Side-chain replacements in a nanobody against the endodeoxyribonuclease RusA

The site on the crossover junction endodeoxyribonuclease RusA of Pseudomonas sp. RIT 411 mixes aliphatic side chains with polar and charged ones, spread over strands, a helical face and loops. A binder must cover the nonpolar surface without leaving buried polar groups short of partners. All structures and effects on binding described here are a prediction model's estimates, and none has been measured.

Target sequence: MTEILLPWPPSNNTYYRRVGAKTLISEKGRQYTRVVTQLCVVAKLARRDGRLQVVITACPPDRRQRDLDNMLKGLLDALTHGGAWIDDSQIDDLRIVRGPVTAGGTVSIQIEEISA

Starting nanobody: DVQLVESGGGLVQPGGSLRLSCAASESNFASIIMAWYRQGPGEQRELVAVIWPSGATQYADSVKGRFTISRDNAKNMVYLLMSNLRPEDTAVYYCNRLDGGPWGQGTQVTVSS

Here is the predicted structure of the unmutated complex.
Amino acid sequence: MTEILLPWPPSNNTYYRRVGAKTLISEKGRQYTRVVTQLCVVAKLARRDGRLQVVITACPPDRRQRDLDNMLKGLLDALTHGGAWIDDSQIDDLRIVRGPVTAGGTVSIQIEEISA
Amino acid sequence: DVQLVESGGGLVQPGGSLRLSCAASESNFASIIMAWYRQGPGEQRELVAVIWPSGATQYADSVKGRFTISRDNAKNMVYLLMSNLRPEDTAVYYCNRLDGGPWGQGTQVTVSS
């Protein structure tokens, strides 16, 4: 089991931006992805080609009401680019849970290969 | 206006120790994820250690077990205790927030016999 700690991600609406009919990664999304990439390198995440269980514990920065899925697409996209896995289609078991309010906000990502 | 002032570098022999300090002028320092980076001659700046407001830490594999990052939120300070130094640790060390910002001058660490 591999665990990595990440900063609180931008919401999906902030991570992406619309340019005409296209949806692109915003500057805030690219900045977040660069940070995630650095942390993946530091954690020495090994890309595996197997099936994955991924548990995300989202510890928000304050008590404001937030939907858990509002950051999920951007977060997974950043992790894919950062090298946490080859492709997020490898994820067979995805769980996101709300954790305690934590100063500055944080997200814990636990990655485990699923045994055949 | 953010200023970062690194200090505590110097010349040490292999196996030696140094304690780096970083004074930050961030108004919300206690809520910011802080990090130490280093840049060796002709190399890109690399992340060395990270510390969350909660006190959680993460280290580059090359320094794990030898370096300790800590923070003092009351003084707006971040520290890097470096032990068992090696020649490859020779670099200019910088502190910054993990999500980026203006860089300070850094502090030179040279590990040489």

Numbering is sequential along each chain, not by an antibody scheme. Each variant is made from, and compared with, the best design so far, called the incumbent. Replacements are always in the nanobody.

The first variant changes isoleucine 33 to valine (CDR1), serine 54 to glutamate and glutamine 58 to proline (CDR2), and leucine 98 to tyrosine (CDR3). It is predicted to be severely damaging. In the starting design Ile33 rests on target Pro7 and Leu98 on target Val35, while the other two only graze the target. The variant has no reliable placement, so the cause cannot be located.

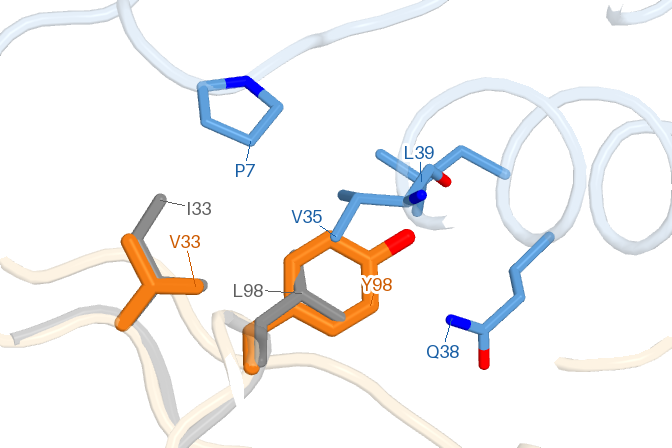
Leucine 98 to tyrosine and isoleucine 33 to valine, overlaid on the earlier pose near target Pro7, Val35, Gln38 and Leu39, with old side chains gray, new ones orange and the target blue. Each close-up shows one of several predicted models, with close polar atoms joined by dashes; the text counts only contacts that most of the models share.

Changing isoleucine 33 to aspartate and proline 53 to tryptophan (CDR2) gives a large predicted loss, again without a dependable complex. A charge replaces the hydrocarbon against target Pro7, and a bulky ring replaces the small one against target Ala103. Either could be at fault.

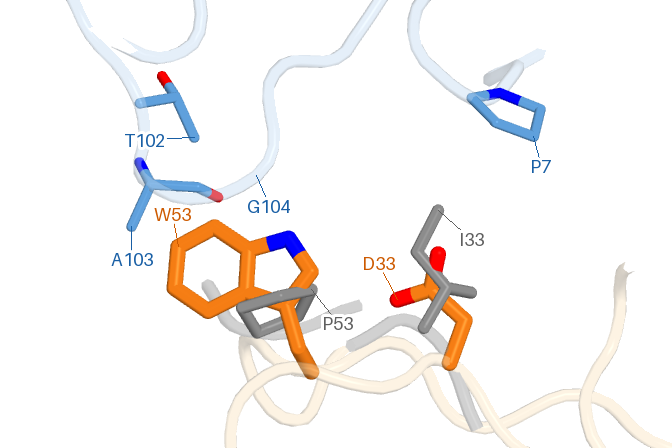
Proline 53 to tryptophan and isoleucine 33 to aspartate, with target Pro7, Thr102, Ala103 and Gly104.

Isoleucine 33 to alanine with leucine 98 to glycine is predicted to be very damaging. No binding mode emerges clearly, plausibly because both replacements strip away the carbon that covers target Pro7 and Val35.

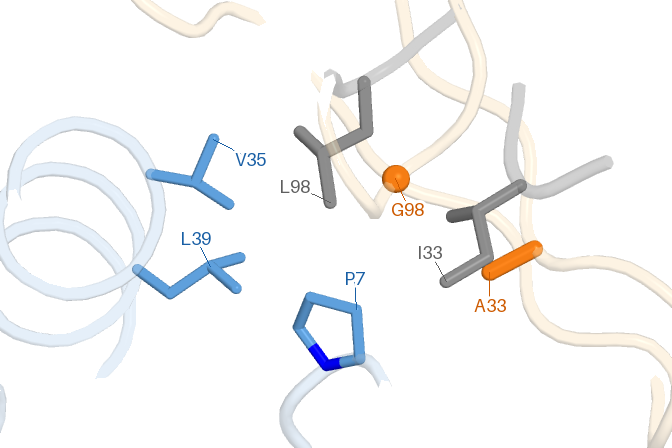
Leucine 98 to glycine and isoleucine 33 to alanine, with target Pro7, Val35 and Leu39.

Isoleucine 32 to asparagine (CDR1) with tryptophan 52 to phenylalanine (CDR2) is predicted to be advantageous, and this variant becomes the incumbent. Position 32 makes no lasting contact in either form. Trp52 lies against target Leu5, Leu6 and Leu39 and hydrogen-bonds to Thr106. Phe52 gives up that bond and covers target Leu5, Leu6, Pro7 and Thr106, while nanobody Val50 reaches target Leu39. The smaller ring may fit the strands better, although Asn32 could also contribute.

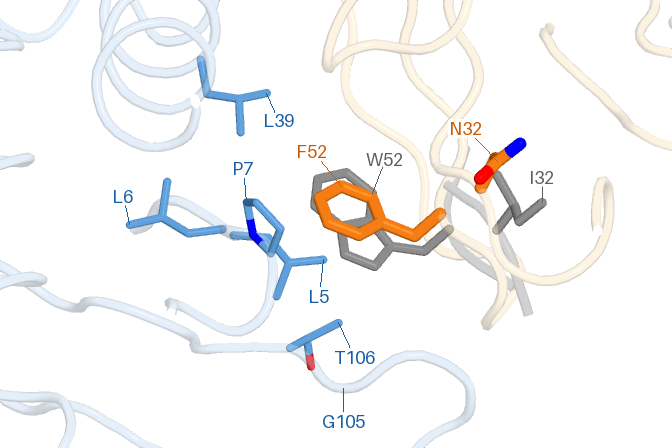
Tryptophan 52 to phenylalanine and isoleucine 32 to asparagine, with target Leu5, Leu6, Pro7, Leu39 and Thr106.

Phenylalanine 52 to tyrosine with tyrosine 59 to phenylalanine (CDR2) is predicted to be tolerated, with no real change, and the incumbent stays. Tyr52 keeps the ring's contacts and adds a hydrogen bond to the backbone of target Leu5, but nanobody Val50 loses target Leu39. Position 59 only brushes target Val42 either way.

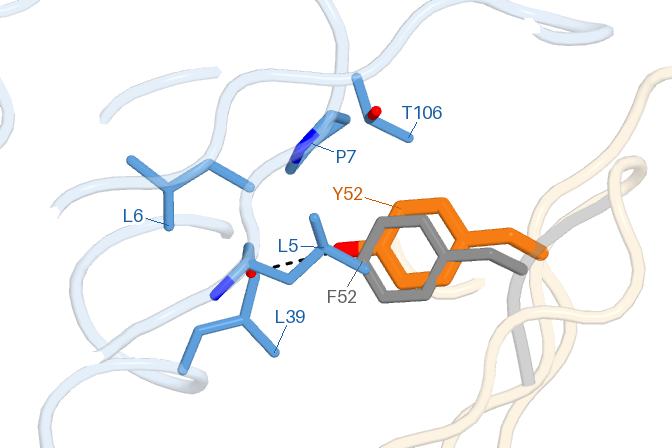
Phenylalanine 52 to tyrosine, with target Leu5, Leu6, Pro7, Leu39 and Thr106.

A large predicted loss follows from phenylalanine 52 to valine with leucine 98 to isoleucine. In the incumbent, Leu98 covers target Val35 and Leu39 and forms a backbone hydrogen bond with Gln38. The variant cannot be placed with confidence; valine is probably too short to stand in for the ring.

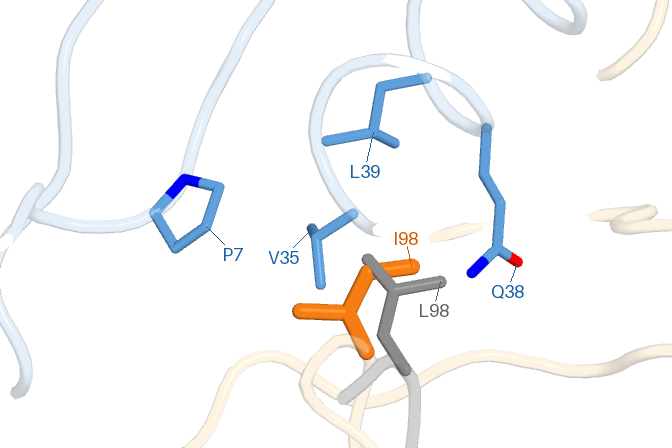
Leucine 98 to isoleucine, with target Pro7, Val35, Gln38 and Leu39.

Glutamine 58 to isoleucine with leucine 98 to phenylalanine is predicted to be strongly damaging. Position 58 trades a hydrogen bond to the backbone of target Leu5 for contact with Leu39. Phe98 touches target Val35, Gln38 and Leu39, but the bonds to Gln38 from position 98 and framework Tyr37 disappear, as does the Val50 contact. The ring may crowd the helix.

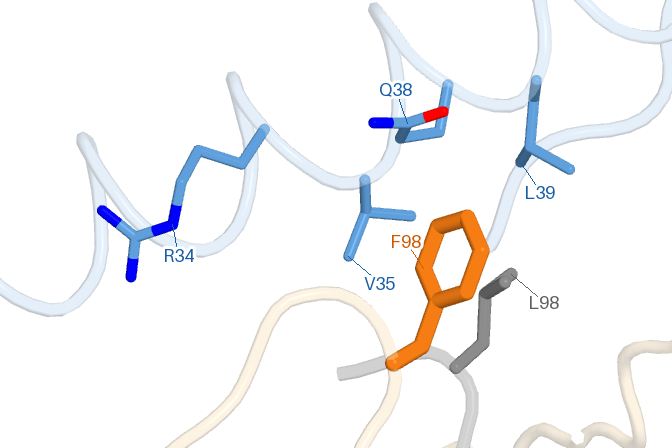
Leucine 98 to phenylalanine, with target Arg34, Val35, Gln38 and Leu39.

Phenylalanine 52 to leucine with leucine 98 to isoleucine brings a heavy predicted loss. Leu52 retains only target Leu6, and Ile98 stays on the helix but lacks the backbone bond to target Gln38. Hydrophobicity alone seems insufficient without the appropriate shape.

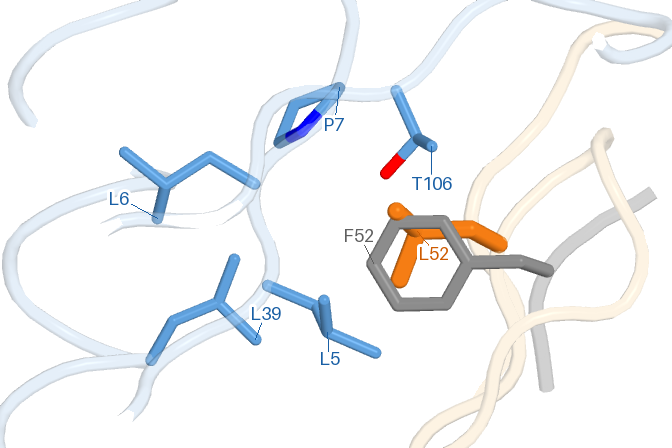
Phenylalanine 52 to leucine, with target Leu5, Leu6, Pro7, Leu39 and Thr106.

Proline 53 to isoleucine with glutamine 58 to isoleucine yields a predicted gain, and both are carried forward. Ile53 meets target Ala103 and Gly104 as proline does. Ile58 exchanges the hydrogen bond to target Leu5 for nonpolar contact with it, and nanobody Val50 leaves target Leu39. These contacts do not clearly explain the gain, but Ile58's presence here suggests that Phe98 was the main liability in their earlier pairing.

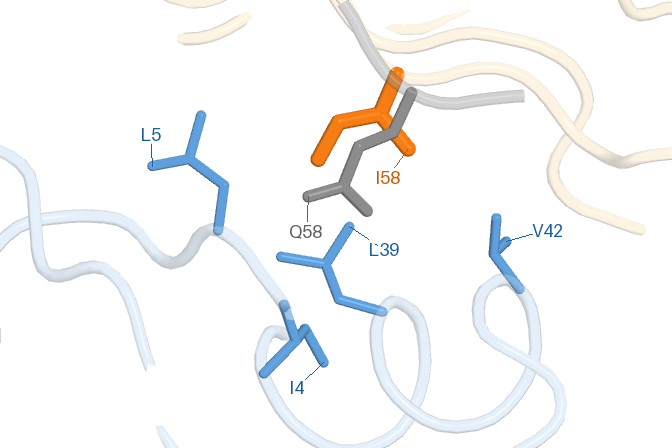
Glutamine 58 to isoleucine, with target Ile4, Leu5, Leu39 and Val42.

Isoleucine 33 to valine with phenylalanine 52 to tryptophan is predicted to be highly damaging. Val33 scarcely reaches target Pro7, Trp52 exchanges target Pro7 and Thr106 for Leu39, and nanobody Ile53 loses target Gly104. Uncovering Pro7 from both positions is a likely cause.

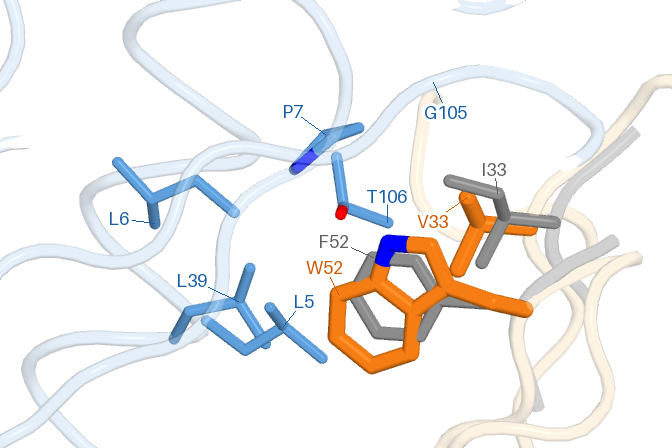
Phenylalanine 52 to tryptophan and isoleucine 33 to valine, with target Leu5, Leu6, Pro7, Leu39 and Thr106.

For tyrosine 59 to valine with leucine 98 to serine, the predicted loss is large. Position 59 remains marginal, and nanobody Ser54 takes over target Ala103 from Ile53. Ser98 hydrogen-bonds to target Gln38 but abandons Val35 and Leu39, suggesting that a polar contact cannot make up for lost nonpolar cover.

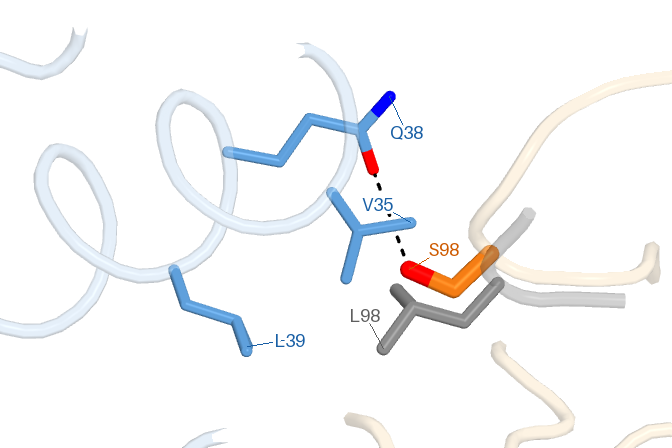
Leucine 98 to serine, with target Val35, Gln38 and Leu39.

Combining phenylalanine 52 to methionine, isoleucine 53 to alanine, serine 54 to phenylalanine and leucine 98 to tyrosine is predicted to be severely damaging. Side chains facing the target's strands, loop and helix all change at once, and with no trustworthy pose their effects cannot be separated.

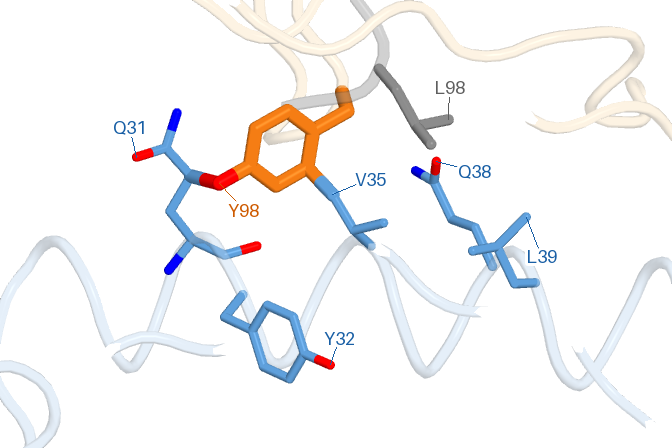
Leucine 98 to tyrosine, with target Gln31, Tyr32, Val35, Gln38 and Leu39.

Alanine 30 to serine and isoleucine 33 to leucine in CDR1, with aspartate 99 to glutamate and glycine 100 to tryptophan in CDR3, are together predicted to be advantageous and form the new incumbent. Position 30 stays clear of the target, and Leu33 keeps target Pro7 covered. Asp99 only skims target Gln31 and Val35, whereas the longer Glu99 lies against both and bonds to Arg34 through backbone. Where glycine makes no steady contact, Trp100 rests on target Arg34 and Gln38 and hydrogen-bonds to the latter. Nanobody Asn32 bonds to the backbone of target Gly104 as Ile53 withdraws from it. Wider coverage of the helix probably helps, though no replacement is isolated.

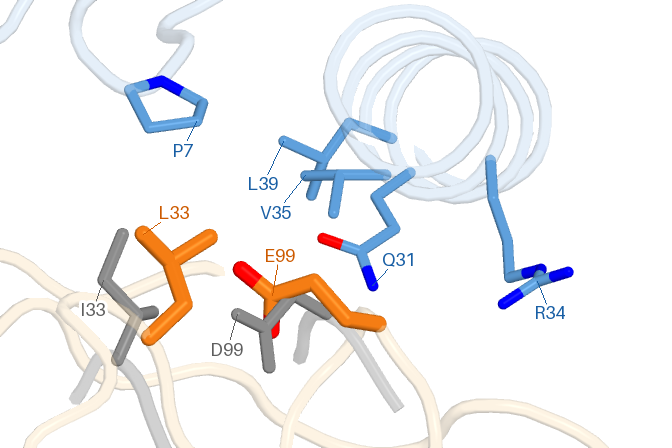
Aspartate 99 to glutamate and isoleucine 33 to leucine, with target Pro7, Gln31, Arg34, Val35 and Leu39.

Isoleucine 58 to alanine with glutamate 99 to isoleucine gives a predicted loss. Ala58 drops light contacts with target Leu5 and Leu39, although nanobody Val50 regains the latter. Ile99 keeps target Gln31 and the backbone bond to Arg34 but loses Val35. Both side chains may simply reach less far.

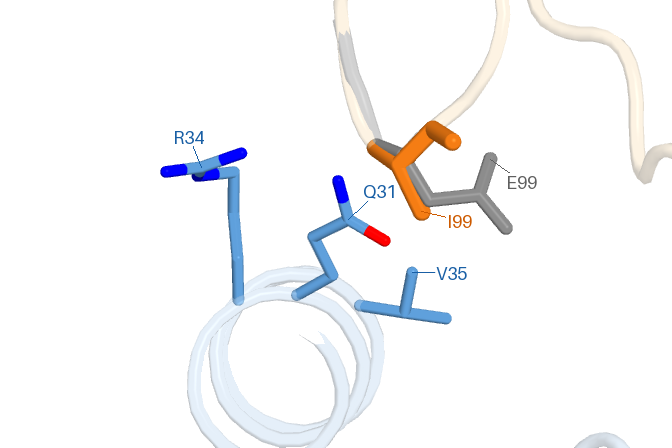
Glutamate 99 to isoleucine, with target Gln31, Arg34 and Val35.

Leucine 33 to isoleucine, isoleucine 53 to proline, glutamate 99 to aspartate and tryptophan 100 to glycine restore four starting residues and are predicted to be damaging. Target Pro7 stays covered, but Pro53 and Asp99 only graze target Ala103 and Val35, respectively. The tryptophan's contacts and the bond from nanobody Asn32 vanish, so the loss plausibly reflects a thinner interface.

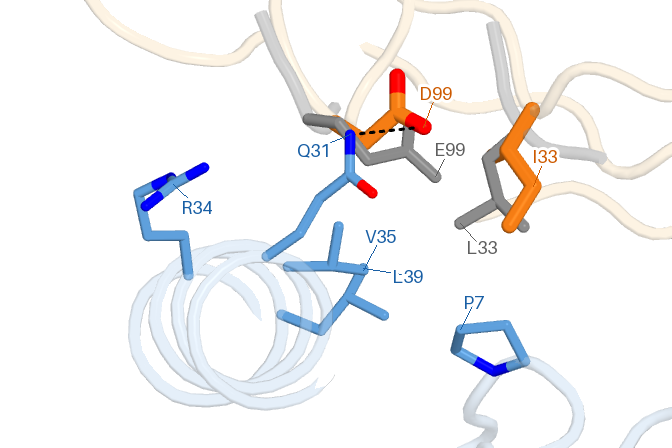
Glutamate 99 to aspartate and leucine 33 to isoleucine, with target Pro7, Gln31, Arg34, Val35 and Leu39.

Phenylalanine 52 to serine with leucine 98 to tyrosine produces a large predicted loss and no credible pose. Serine presumably leaves the target's strands uncovered, while tyrosine may be too bulky beside target Val35 and Leu39.

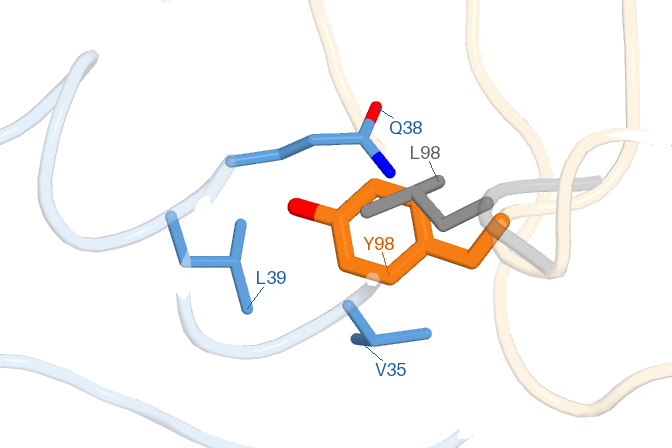
Leucine 98 to tyrosine, overlaid on the earlier pose, with target Val35, Gln38 and Leu39.

The best design overall therefore carries Ser30, Asn32, Leu33, Phe52, Ile53, Ile58, Glu99 and Trp100. Its interface is modelled with confidence, and its predicted gain over the start is large.

Final nanobody: DVQLVESGGGLVQPGGSLRLSCAASESNFSSNLMAWYRQGPGEQRELVAVIFISGATIYADSVKGRFTISRDNAKNMVYLLMSNLRPEDTAVYYCNRLEWGPWGQGTQVTVSS

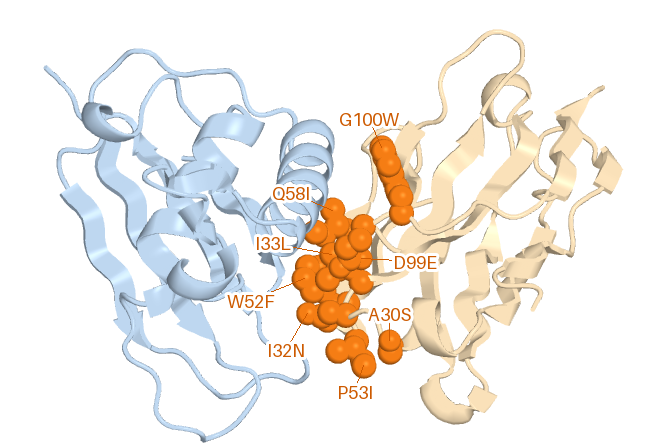
The final complex, with the target pale blue, the nanobody pale orange and side chains that differ from the start as orange spheres.

On the target's strands, the predictions favor a six-membered aromatic ring at nanobody position 52, phenylalanine or tyrosine, over Leu5, Leu6, Pro7 and Thr106, with leucine or isoleucine at 33 also covering Pro7. On the helix they favor leucine at 98 against target Val35 and Leu39, flanked by long glutamate at 99 and broad tryptophan at 100 along Gln31, Arg34 and Gln38. Isoleucines at 53 and 58, and Asn32 bonded to target Gly104, support the edges. The unchanged framework adds Tyr37 bonded to target Gln38, Leu47 against target Gln38 and Val42, and a salt bridge from Asp61 to target Lys44. The predictions disfavor small or charged residues at 33, nonaromatic residues at 52 and every tested replacement of Leu98, with the caution that each was tried only alongside other changes.